# Redesigning a nanobody against a tick salivary lipocalin

The starting design is a 126-residue nanobody that sits against several strands of its target, a putative group V salivary lipocalin from Rhipicephalus. All structures and binding outcomes here are computed predictions, not measurements.

Target sequence: MFHKRVQSHGLILLFAISLYVGSRGSNLETNHISDATQSNAQMSDISGNSVSLQGSNFDGTLDLREVLNTSEDYWVYYQTYSNKYEMYINETNMTIFTTCIRHHKLELTEDEYNFTLYESLNGIKAEENCTGKFINFTLTAGTNKPPKAMQVYPGSEKRPEYMATLEYTDPDSHNCNVYSISYLVTDLANDTGTCEMHIKDSYVHRGPTNSCLTYYNTNCKGKKYQPYIPECNNTDQRDRNSL

Starting nanobody: QVQLVESGGGPVEAGGSLRLSCAASGRTLRLRALAWFRQAPGKEREFLSVLFVIDGSTSIADSVKGRFTMSRDPAKITVYLQMNGLKPEDTAVYYCAAIISYPGQRYAGLESFSDWGQGTQVTVSS

Predicted starting complex, target first:
Amino acid sequence: MFHKRVQSHGLILLFAISLYVGSRGSNLETNHISDATQSNAQMSDISGNSVSLQGSNFDGTLDLREVLNTSEDYWVYYQTYSNKYEMYINETNMTIFTTCIRHHKLELTEDEYNFTLYESLNGIKAEENCTGKFINFTLTAGTNKPPKAMQVYPGSEKRPEYMATLEYTDPDSHNCNVYSISYLVTDLANDTGTCEMHIKDSYVHRGPTNSCLTYYNTNCKGKKYQPYIPECNNTDQRDRNSL
Amino acid sequence: QVQLVESGGGPVEAGGSLRLSCAASGRTLRLRALAWFRQAPGKEREFLSVLFVIDGSTSIADSVKGRFTMSRDPAKITVYLQMNGLKPEDTAVYYCAAIISYPGQRYAGLESFSDWGQGTQVTVSS
């Protein structure tokens, strides 16, 4: 089932931003020293950096192809759904943690994004080639807007597994990005994903940018699970098979 | 999405042995467990064994423990059911089934098996 985004008319997602130079006993995820508000743009300051309310994040012109047009891998840094799977079959319990999830570009065209998904399952490497097919929402205004969403087809599957919709990108750098995720091949019990934060490989050791984290914390429901762990920087994971 | 193809069924004499195979193909990234079930005419489907893909560990139903074993080809997504000491009561269609995981889900009980093969007939004569 395709989860319809309200975002095409509800791009009223407001970032509360304030500029603070000093720290005042703050915890980046939860602490909020808020006394900076803008009329009609209620914003919370987490780190003191300002976030522009103008530009592609707020005017409906997000372009997923622009974000994906890089040779850098993207790491899944945060997600709102558990990266733990539990199975209990015939009185046997099996637990799997999925970590070190990254996307590696193979090819980007006007219509498609071909990539390899890499992940670790309890330390065991797995990979799969995927095709993202961009979704063009032609509005009644009659203009083609750049796509902000894609349906993802694993391997040679004829049905998409999920839809990824770009919700936020760092201006210019695209170092940090937030996607909403809807699984398309699920019954009601499998409607679990809402957000993923993706960070470029060259930037990931610094964690999310302030504005990206503010967007994630404000707009994404659920806990902050972190499949990106220190072990992801180890040679076998990052030195992936060349060819 | 995952295709499961059973083979190795057929007629066998009581006391004999048979080895069933199940080859998984197609989209296997989310494959987490493979299991054998059987269904005799007029009976409910019966769980026999499960193999957990991540570590190859197995669990066998008490009703067939000691006679049946489950294993896999370490190089492929192929699992086997070795059946020894076969009895006429073992006559059934044998099915391979899979658990496909999606993020944030818990899989408990036999209802978790979402993908099934076509089955292979085992007929044990007395």

Residues are numbered sequentially along each chain, not by an antibody scheme. The binder's CDR1 faces the target's acidic Glu128, Glu157 and Glu161. CDR2 covers a hydrophobic patch that includes the target's Met87, Ile89, Met94, Ile96 and Leu121, while CDR3 forms backbone hydrogen bonds with the target's Glu86 and Tyr88.

Each round alters the parent sequence, meaning the best design so far. Changes always name binder positions.

## Round 1: F52Q+I54M

The binder's Phe52 rests on the target's Met87, Ile89, Thr92 and Met94, and Ile54 on Met94, Ile96, Leu121 and Ile124. How do glutamine and methionine fare here?

The pair is predicted to bind worse and is dropped. Gln52 hydrogen-bonds to the target's Thr92 but loses Met87 and Ile89, while Met54 trades Ile124 for Leu243. Removing an aromatic ring from a hydrophobic patch is a plausible cost, though the two changes cannot be separated.

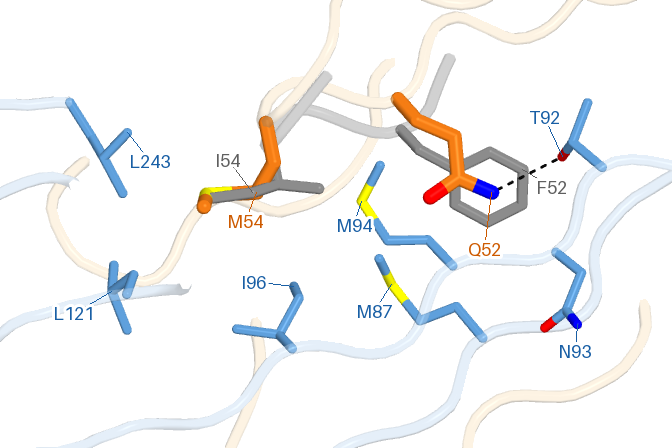
F52Q+I54M beside the target's Met87, Thr92, Met94, Ile96 and Leu121, with old side chains gray, new ones orange and target residues blue. Here and below, any dashes link polar atoms that lie close in one sampled model; some don't hold up in repeat predictions, and the text doesn't count them.

## Round 2: I54V

What happens if Ile54, on that same patch, is shortened to valine?

It scores about level with the parent sequence, which stays. Val54 keeps the target's Ile96 and Leu121, gives up Met94 and Ile124, and picks up Asn122. A smaller hydrophobic residue seems adequate.

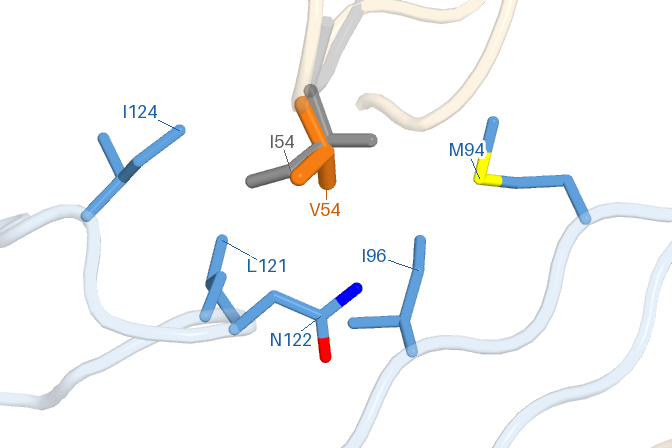
I54V with the target's Met94, Ile96, Leu121, Asn122 and Ile124.

## Round 3: Y102Q

The binder's Tyr102 leans on the target's Glu161 and Val185. What does glutamine do in its place?

Predicted binding hardly moves, and the change is not kept. Gln102 finds no lasting partner, while the binder's Arg32 gains a salt bridge to the target's Glu119. Either the ring contributes little or the bridge compensates.

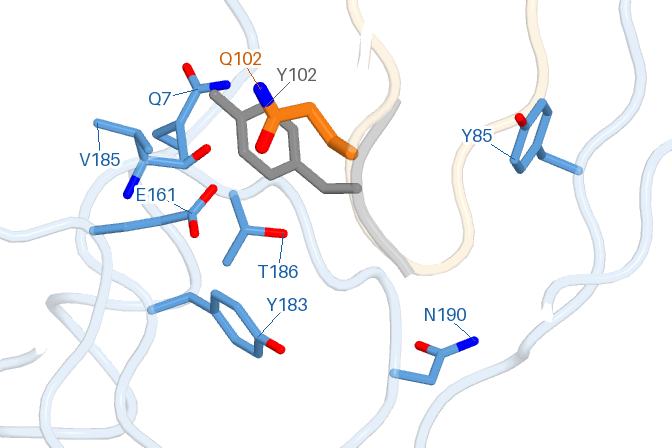
Y102Q near the target's Tyr85, Glu161, Tyr183 and Val185.

## Round 4: S101V+Y102R

Next to Tyr102, the binder's Ser101 touches the target's Tyr85. How does a valine and arginine pair compare?

It scores much the same, so the parent sequence stands. The binder repositions, with Val101 still on the target's Tyr85 and Arg102 only grazing it. Despite its positive charge, the arginine forms no salt bridge with the target's Glu161.

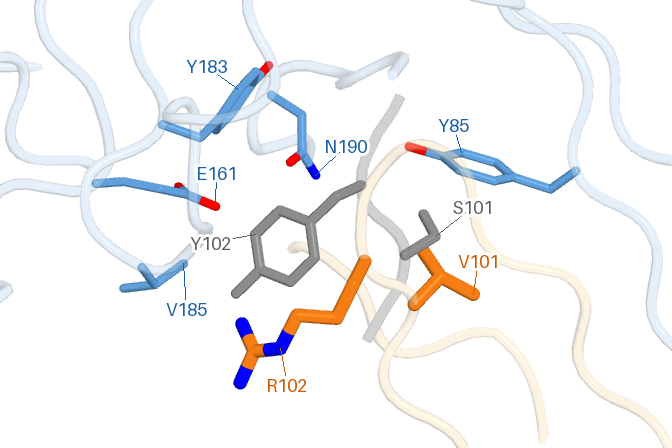
S101V+Y102R with the target's Tyr85, Glu161, Tyr183 and Val185.

## Round 5: S59L+Y107I

The binder's Ser59 hydrogen-bonds to the target's Asn90 and Thr92. Tyr107 touches the target's Met87 and pairs its backbone with Glu86 and Tyr88. What follows when both become aliphatic?

The design scores far below the parent sequence and is discarded. The binder moves, and Leu59, lacking a hydroxyl, merely rests on the target's Thr92. Ile107 keeps Met87 and the bond to Tyr88 but loses the bond to Glu86. The lost hydrogen bonds are a likely cause, with the blame unresolved between positions.

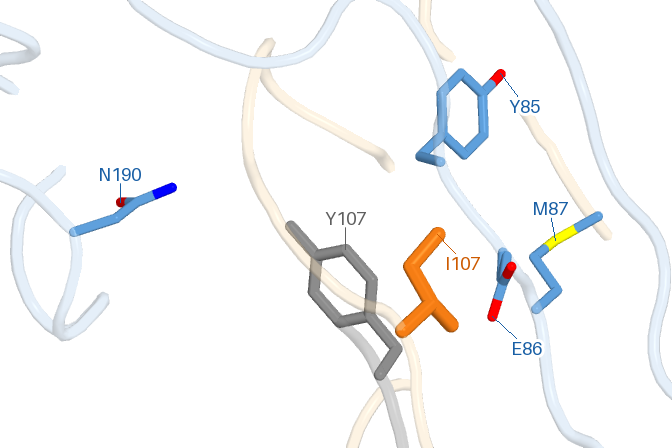
Y107I, one change of the pair, beside the target's Tyr85, Glu86 and Met87.

## Round 6: V50I

The binder's Val50 sits against the target's Ile89. What difference does one more carbon make?

The variant is predicted to bind worse and is set aside. Ile50 still meets the target's Ile89, but the binder is displaced: Phe52 loses that residue, and Gly109 loses its backbone bond to the target's Tyr88. The space here is probably already filled.

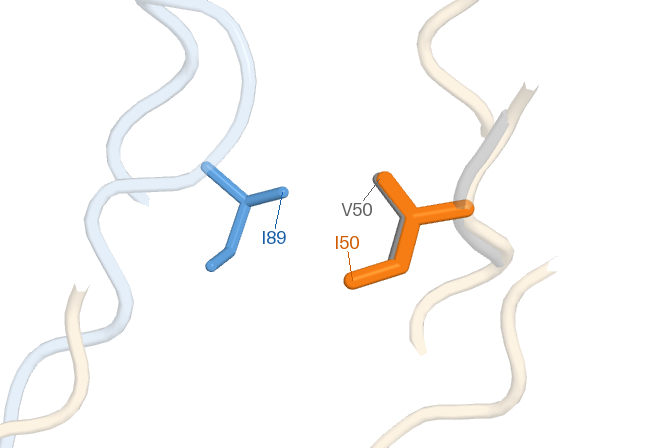
V50I beside the target's Ile89, with the old binder laid onto the new pose.

## Round 7: G26L

The binder's Gly26 just brushes the target's Glu157. What comes of giving it a leucine side chain?

The result scores on a par with the parent sequence and is not adopted. Leu26 lies against the target's Glu157, but the binder's Arg27 loses Pro154 and its salt bridge to Glu128. Gains and losses appear to cancel.

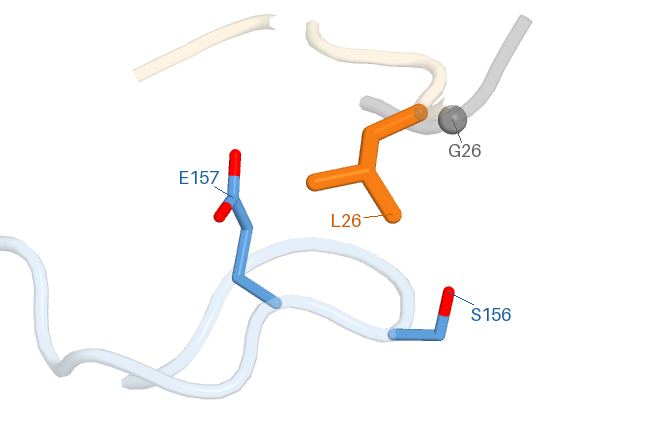
G26L with the target's Ser156 and Glu157.

## Round 8: S101K+R106T

The binder's Ser101 touches the target's Tyr85, and Arg106 forms a salt bridge with the target's Glu86. What if lysine and threonine replace them?

This pair is predicted to bind better and becomes the parent sequence. Lys101 lies on the target's Tyr85, and Thr106 touches Glu86 without a bridge. As the binder resettles, its Arg30 gains a salt bridge to the target's Glu128 and Pro103 moves from Tyr81 to Glu161. A positive charge may be better placed at 101 than at 106, but neither change is tested alone.

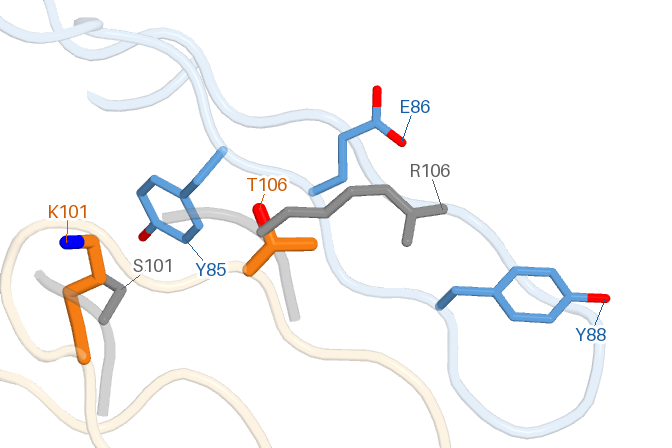
S101K+R106T with the target's Tyr85, Glu86 and Tyr88.

## Round 9: R32E

The binder's Arg32 now hydrogen-bonds to the target's Tyr85 and touches Met87. What does reversing its charge do?

It scores below the parent sequence, so arginine stays. The binder shifts, and Glu32 keeps the target's Met87 but loses the hydrogen bond. Although the binder's Lys101 gains a bridge to the target's Glu119, a carboxylate probably sits poorly near that acid.

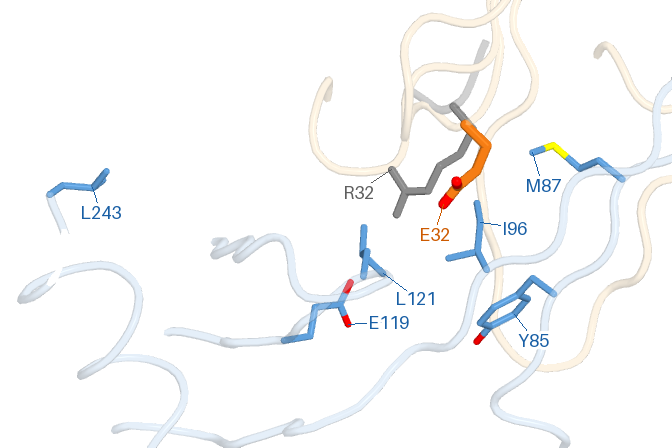
R32E with the target's Tyr85, Met87, Glu119 and Leu121.

## Round 10: A33D

The binder's Ala33 makes only faint contact with the target's Met87. How does aspartate do here?

The design is predicted to bind worse and is dropped. Asp33 hydrogen-bonds to the target's Tyr85, but the binder moves and both Arg32 and Phe52 lose the target's Met87. A charge at the edge of the hydrophobic patch seems to cost more than the new bond returns.

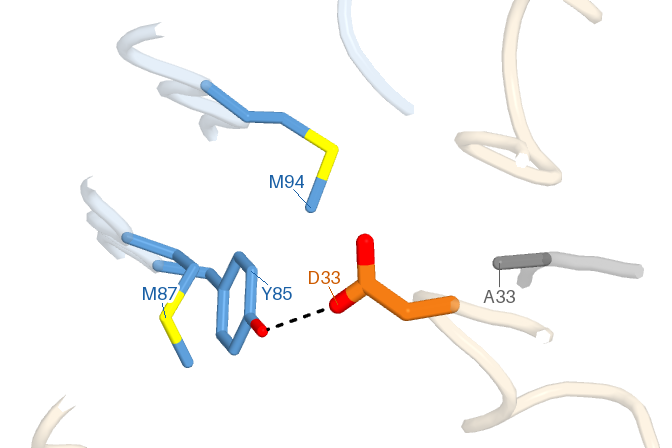
A33D with the target's Tyr85, Met87 and Met94.

## Round 11: I54L

In the current parent sequence, Ile54 touches the target's Ile96, Leu121 and Leu243. What about its isomer, leucine?

Leucine scores above isoleucine and is carried forward. Leu54 keeps those partners and adds the target's Met94, Asn122 and Ile124, while the binder's Asp55 also reaches Met94. Branching farther from the backbone than isoleucine or valine probably lets it cover the patch more fully.

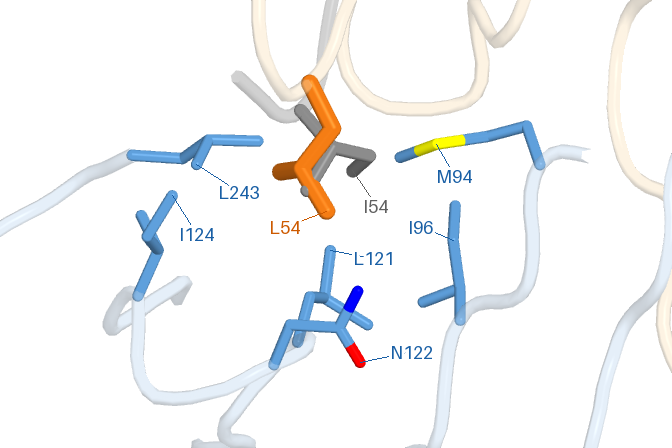
I54L with the target's Met94, Ile96, Leu121, Asn122, Ile124 and Leu243.

## Round 12: G109L

The binder's Gly109 now only skims the target's Tyr88 and Ile89. What does leucine make of this spot?

Predicted binding is essentially unchanged, and glycine stays. Leu109 is just as loosely engaged, and the binder's Tyr107 loses side contact with the target's Tyr88. The added bulk apparently finds nothing to fill.

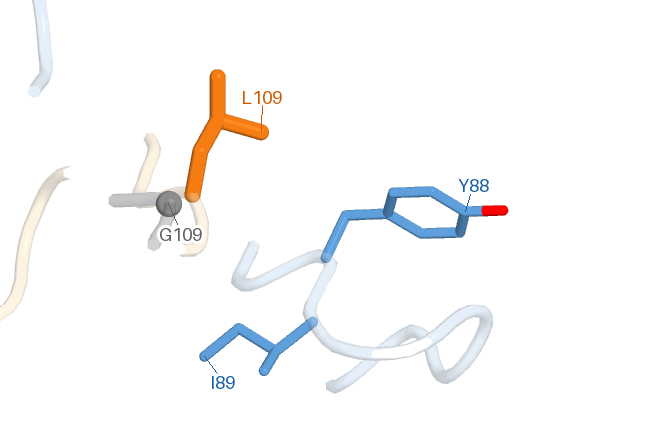
G109L beside the target's Tyr88 and Ile89.

## Round 13: R30K

The binder's Arg30 forms salt bridges with the target's Glu128 and Glu161. How does lysine, with the same charge, compare?

It is predicted to bind worse and is not kept. The binder shifts, both bridges vanish, and Lys30 only brushes the target's Glu119 and Glu128. Arginine's longer reach and broad guanidinium group are probably what let it span two carboxylates.

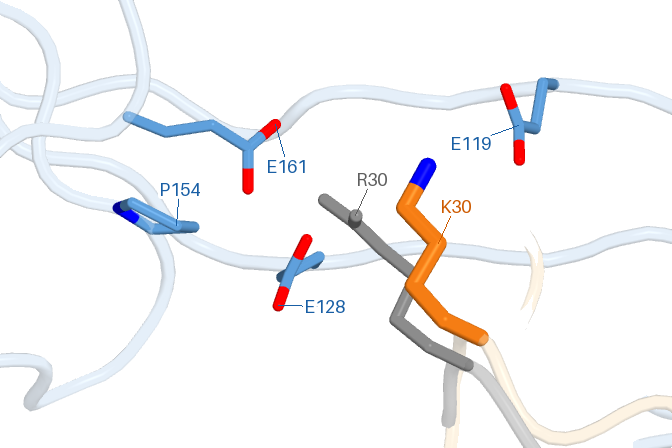
R30K among the target's Glu119, Glu128, Pro154 and Glu161.

## Round 14: P103Y

The binder's Pro103 rests on the target's Glu161 and Tyr183. What happens with a much larger tyrosine?

The variant scores above the parent sequence and replaces it. The binder adjusts, and Tyr103 keeps both contacts, adds the target's Tyr162 and Ile181, and hydrogen-bonds to Tyr81 and Glu196. Its backbone also bonds to Glu161, while the binder's Arg30 swaps its bridge with that residue for one with Glu119. Tyrosine likely fills a pocket that suits both ring and hydroxyl, and it supplies the backbone NH that proline lacks.

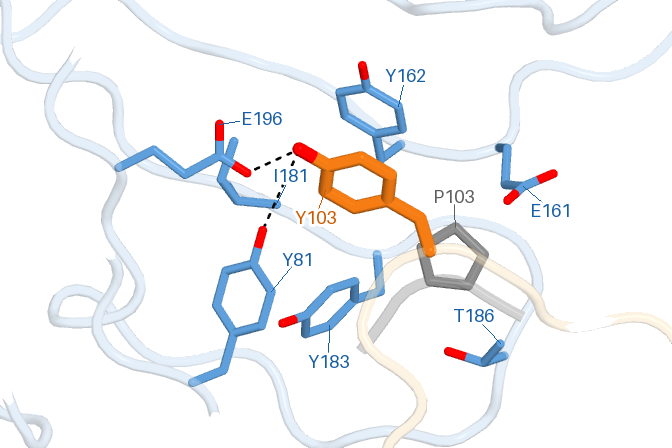
P103Y with the target's Tyr81, Glu161, Tyr162, Ile181, Tyr183 and Glu196.

## Round 15: F52Y+Y107G

The binder's Phe52 still covers the target's Met87, Ile89, Thr92 and Met94, and Tyr107 lies against the target's Glu86 and Tyr88. What if the first gains a hydroxyl and the second loses its side chain?

The pair scores about even, leaving the parent sequence in place. Tyr52 keeps the hydrophobic contacts and hydrogen-bonds to the target's Thr92, which the binder's Ser59 releases. Gly107 makes only slight contact. Both changes may be tolerated, or they may offset each other.

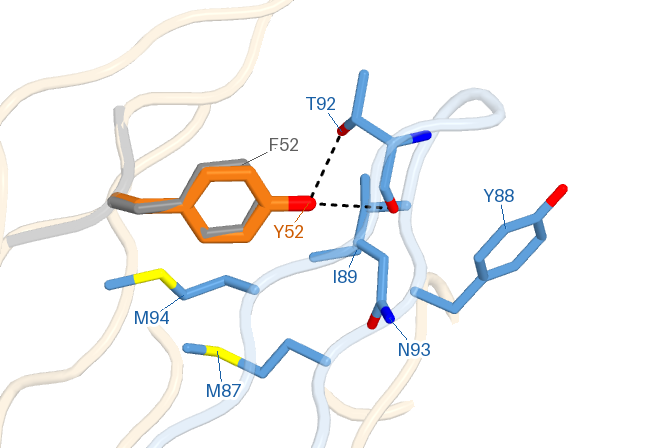
F52Y, one change of the pair, with the target's Met87, Ile89, Thr92 and Met94.

## Round 16: G109S

Gly109 remains in light contact with the target's Tyr88 and Ile89. How does a small polar serine fare?

It is predicted to bind about as well and is not adopted. Ser109 stays marginal, and the binder's Ser59 loses its bond to the backbone of the target's Asn90. As with leucine, the side chain seems to matter little.

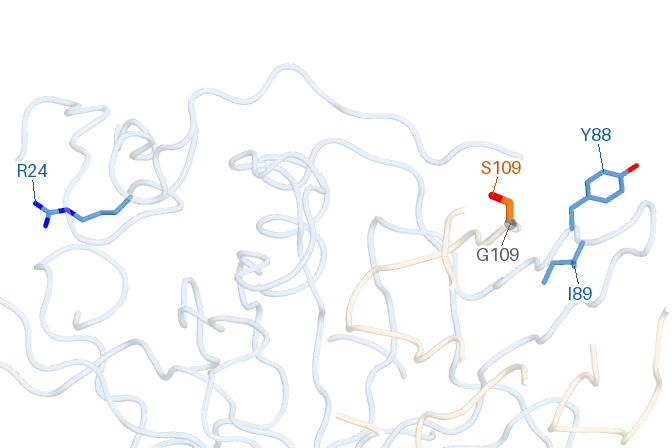
G109S with the target's Arg24, Tyr88 and Ile89.

## Round 17: D55L+G104D

The binder's Asp55 touches the target's Met94, and Gly104 grazes the target's Tyr81, Tyr183 and Leu188. What results from leucine at the first and aspartate at the second?

The design is predicted to bind far worse and is discarded. Leu55 keeps the target's Met94, but Asp104 has no stable partner. The binder moves, costing Tyr102 its contact and Tyr103 its backbone bond with the target's Glu161. The loop may need glycine's flexibility, or the acidic surface may repel aspartate, though D55L could also be responsible.

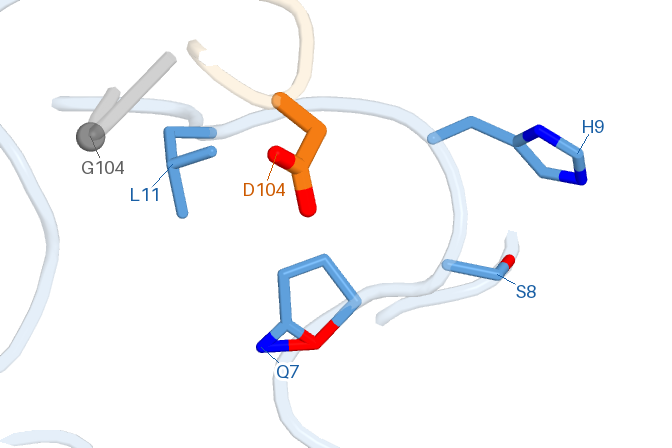
G104D, one change of the pair, with the target's Gln7, Ser8, His9 and Leu11, and the old binder laid onto the new pose.

## The final design

The best design comes from round 14 and carries I54L+S101K+P103Y+R106T. It is predicted to bind far better than the start, with a confidently modelled interface.

Final nanobody: QVQLVESGGGPVEAGGSLRLSCAASGRTLRLRALAWFRQAPGKEREFLSVLFVLDGSTSIADSVKGRFTMSRDPAKITVYLQMNGLKPEDTAVYYCAAIIKYYGQTYAGLESFSDWGQGTQVTVSS

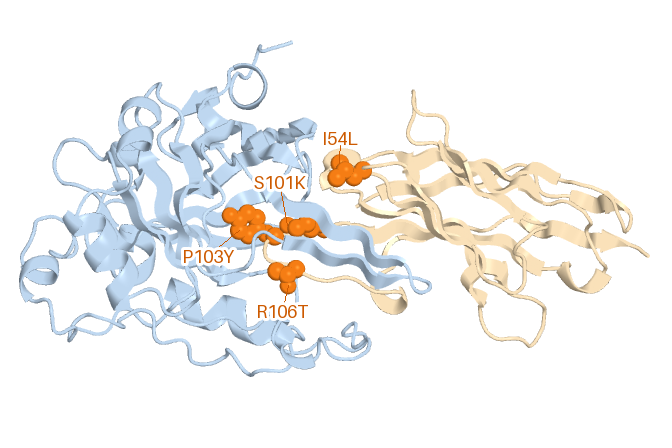
The final complex, with the target pale blue, the binder pale orange and side chains that differ from the start as orange spheres.

## What this target wants

On the target's hydrophobic patch, from Met87 and Ile89 across to Leu121 and Ile124, the predictions favor close-fitting binder residues: valine at 50, an aromatic ring at 52 and leucine at 54. They favor tyrosine at binder position 103, in the pocket lined by the target's Tyr81, Tyr162, Ile181, Tyr183 and Glu196.

Facing the target's Glu119, Glu128 and Glu161, they favor arginine at binder positions 30 and 32, alongside the untested Arg27. Lys101 and Thr106 are favored as a pair. The binder's Ser59 hydrogen bonds to the target's Asn90 and Thr92, and the CDR3 backbone pairing with the target's Glu86 and Tyr88, look worth preserving. Binder positions 26, 102 and 109 appear tolerant.

The predictions argue against acidic residues at binder positions 32 and 33, lysine at 30 and extra bulk at 50. They also disfavor F52Q+I54M and, most strongly, S59L+Y107I and D55L+G104D, each judged only as a pair.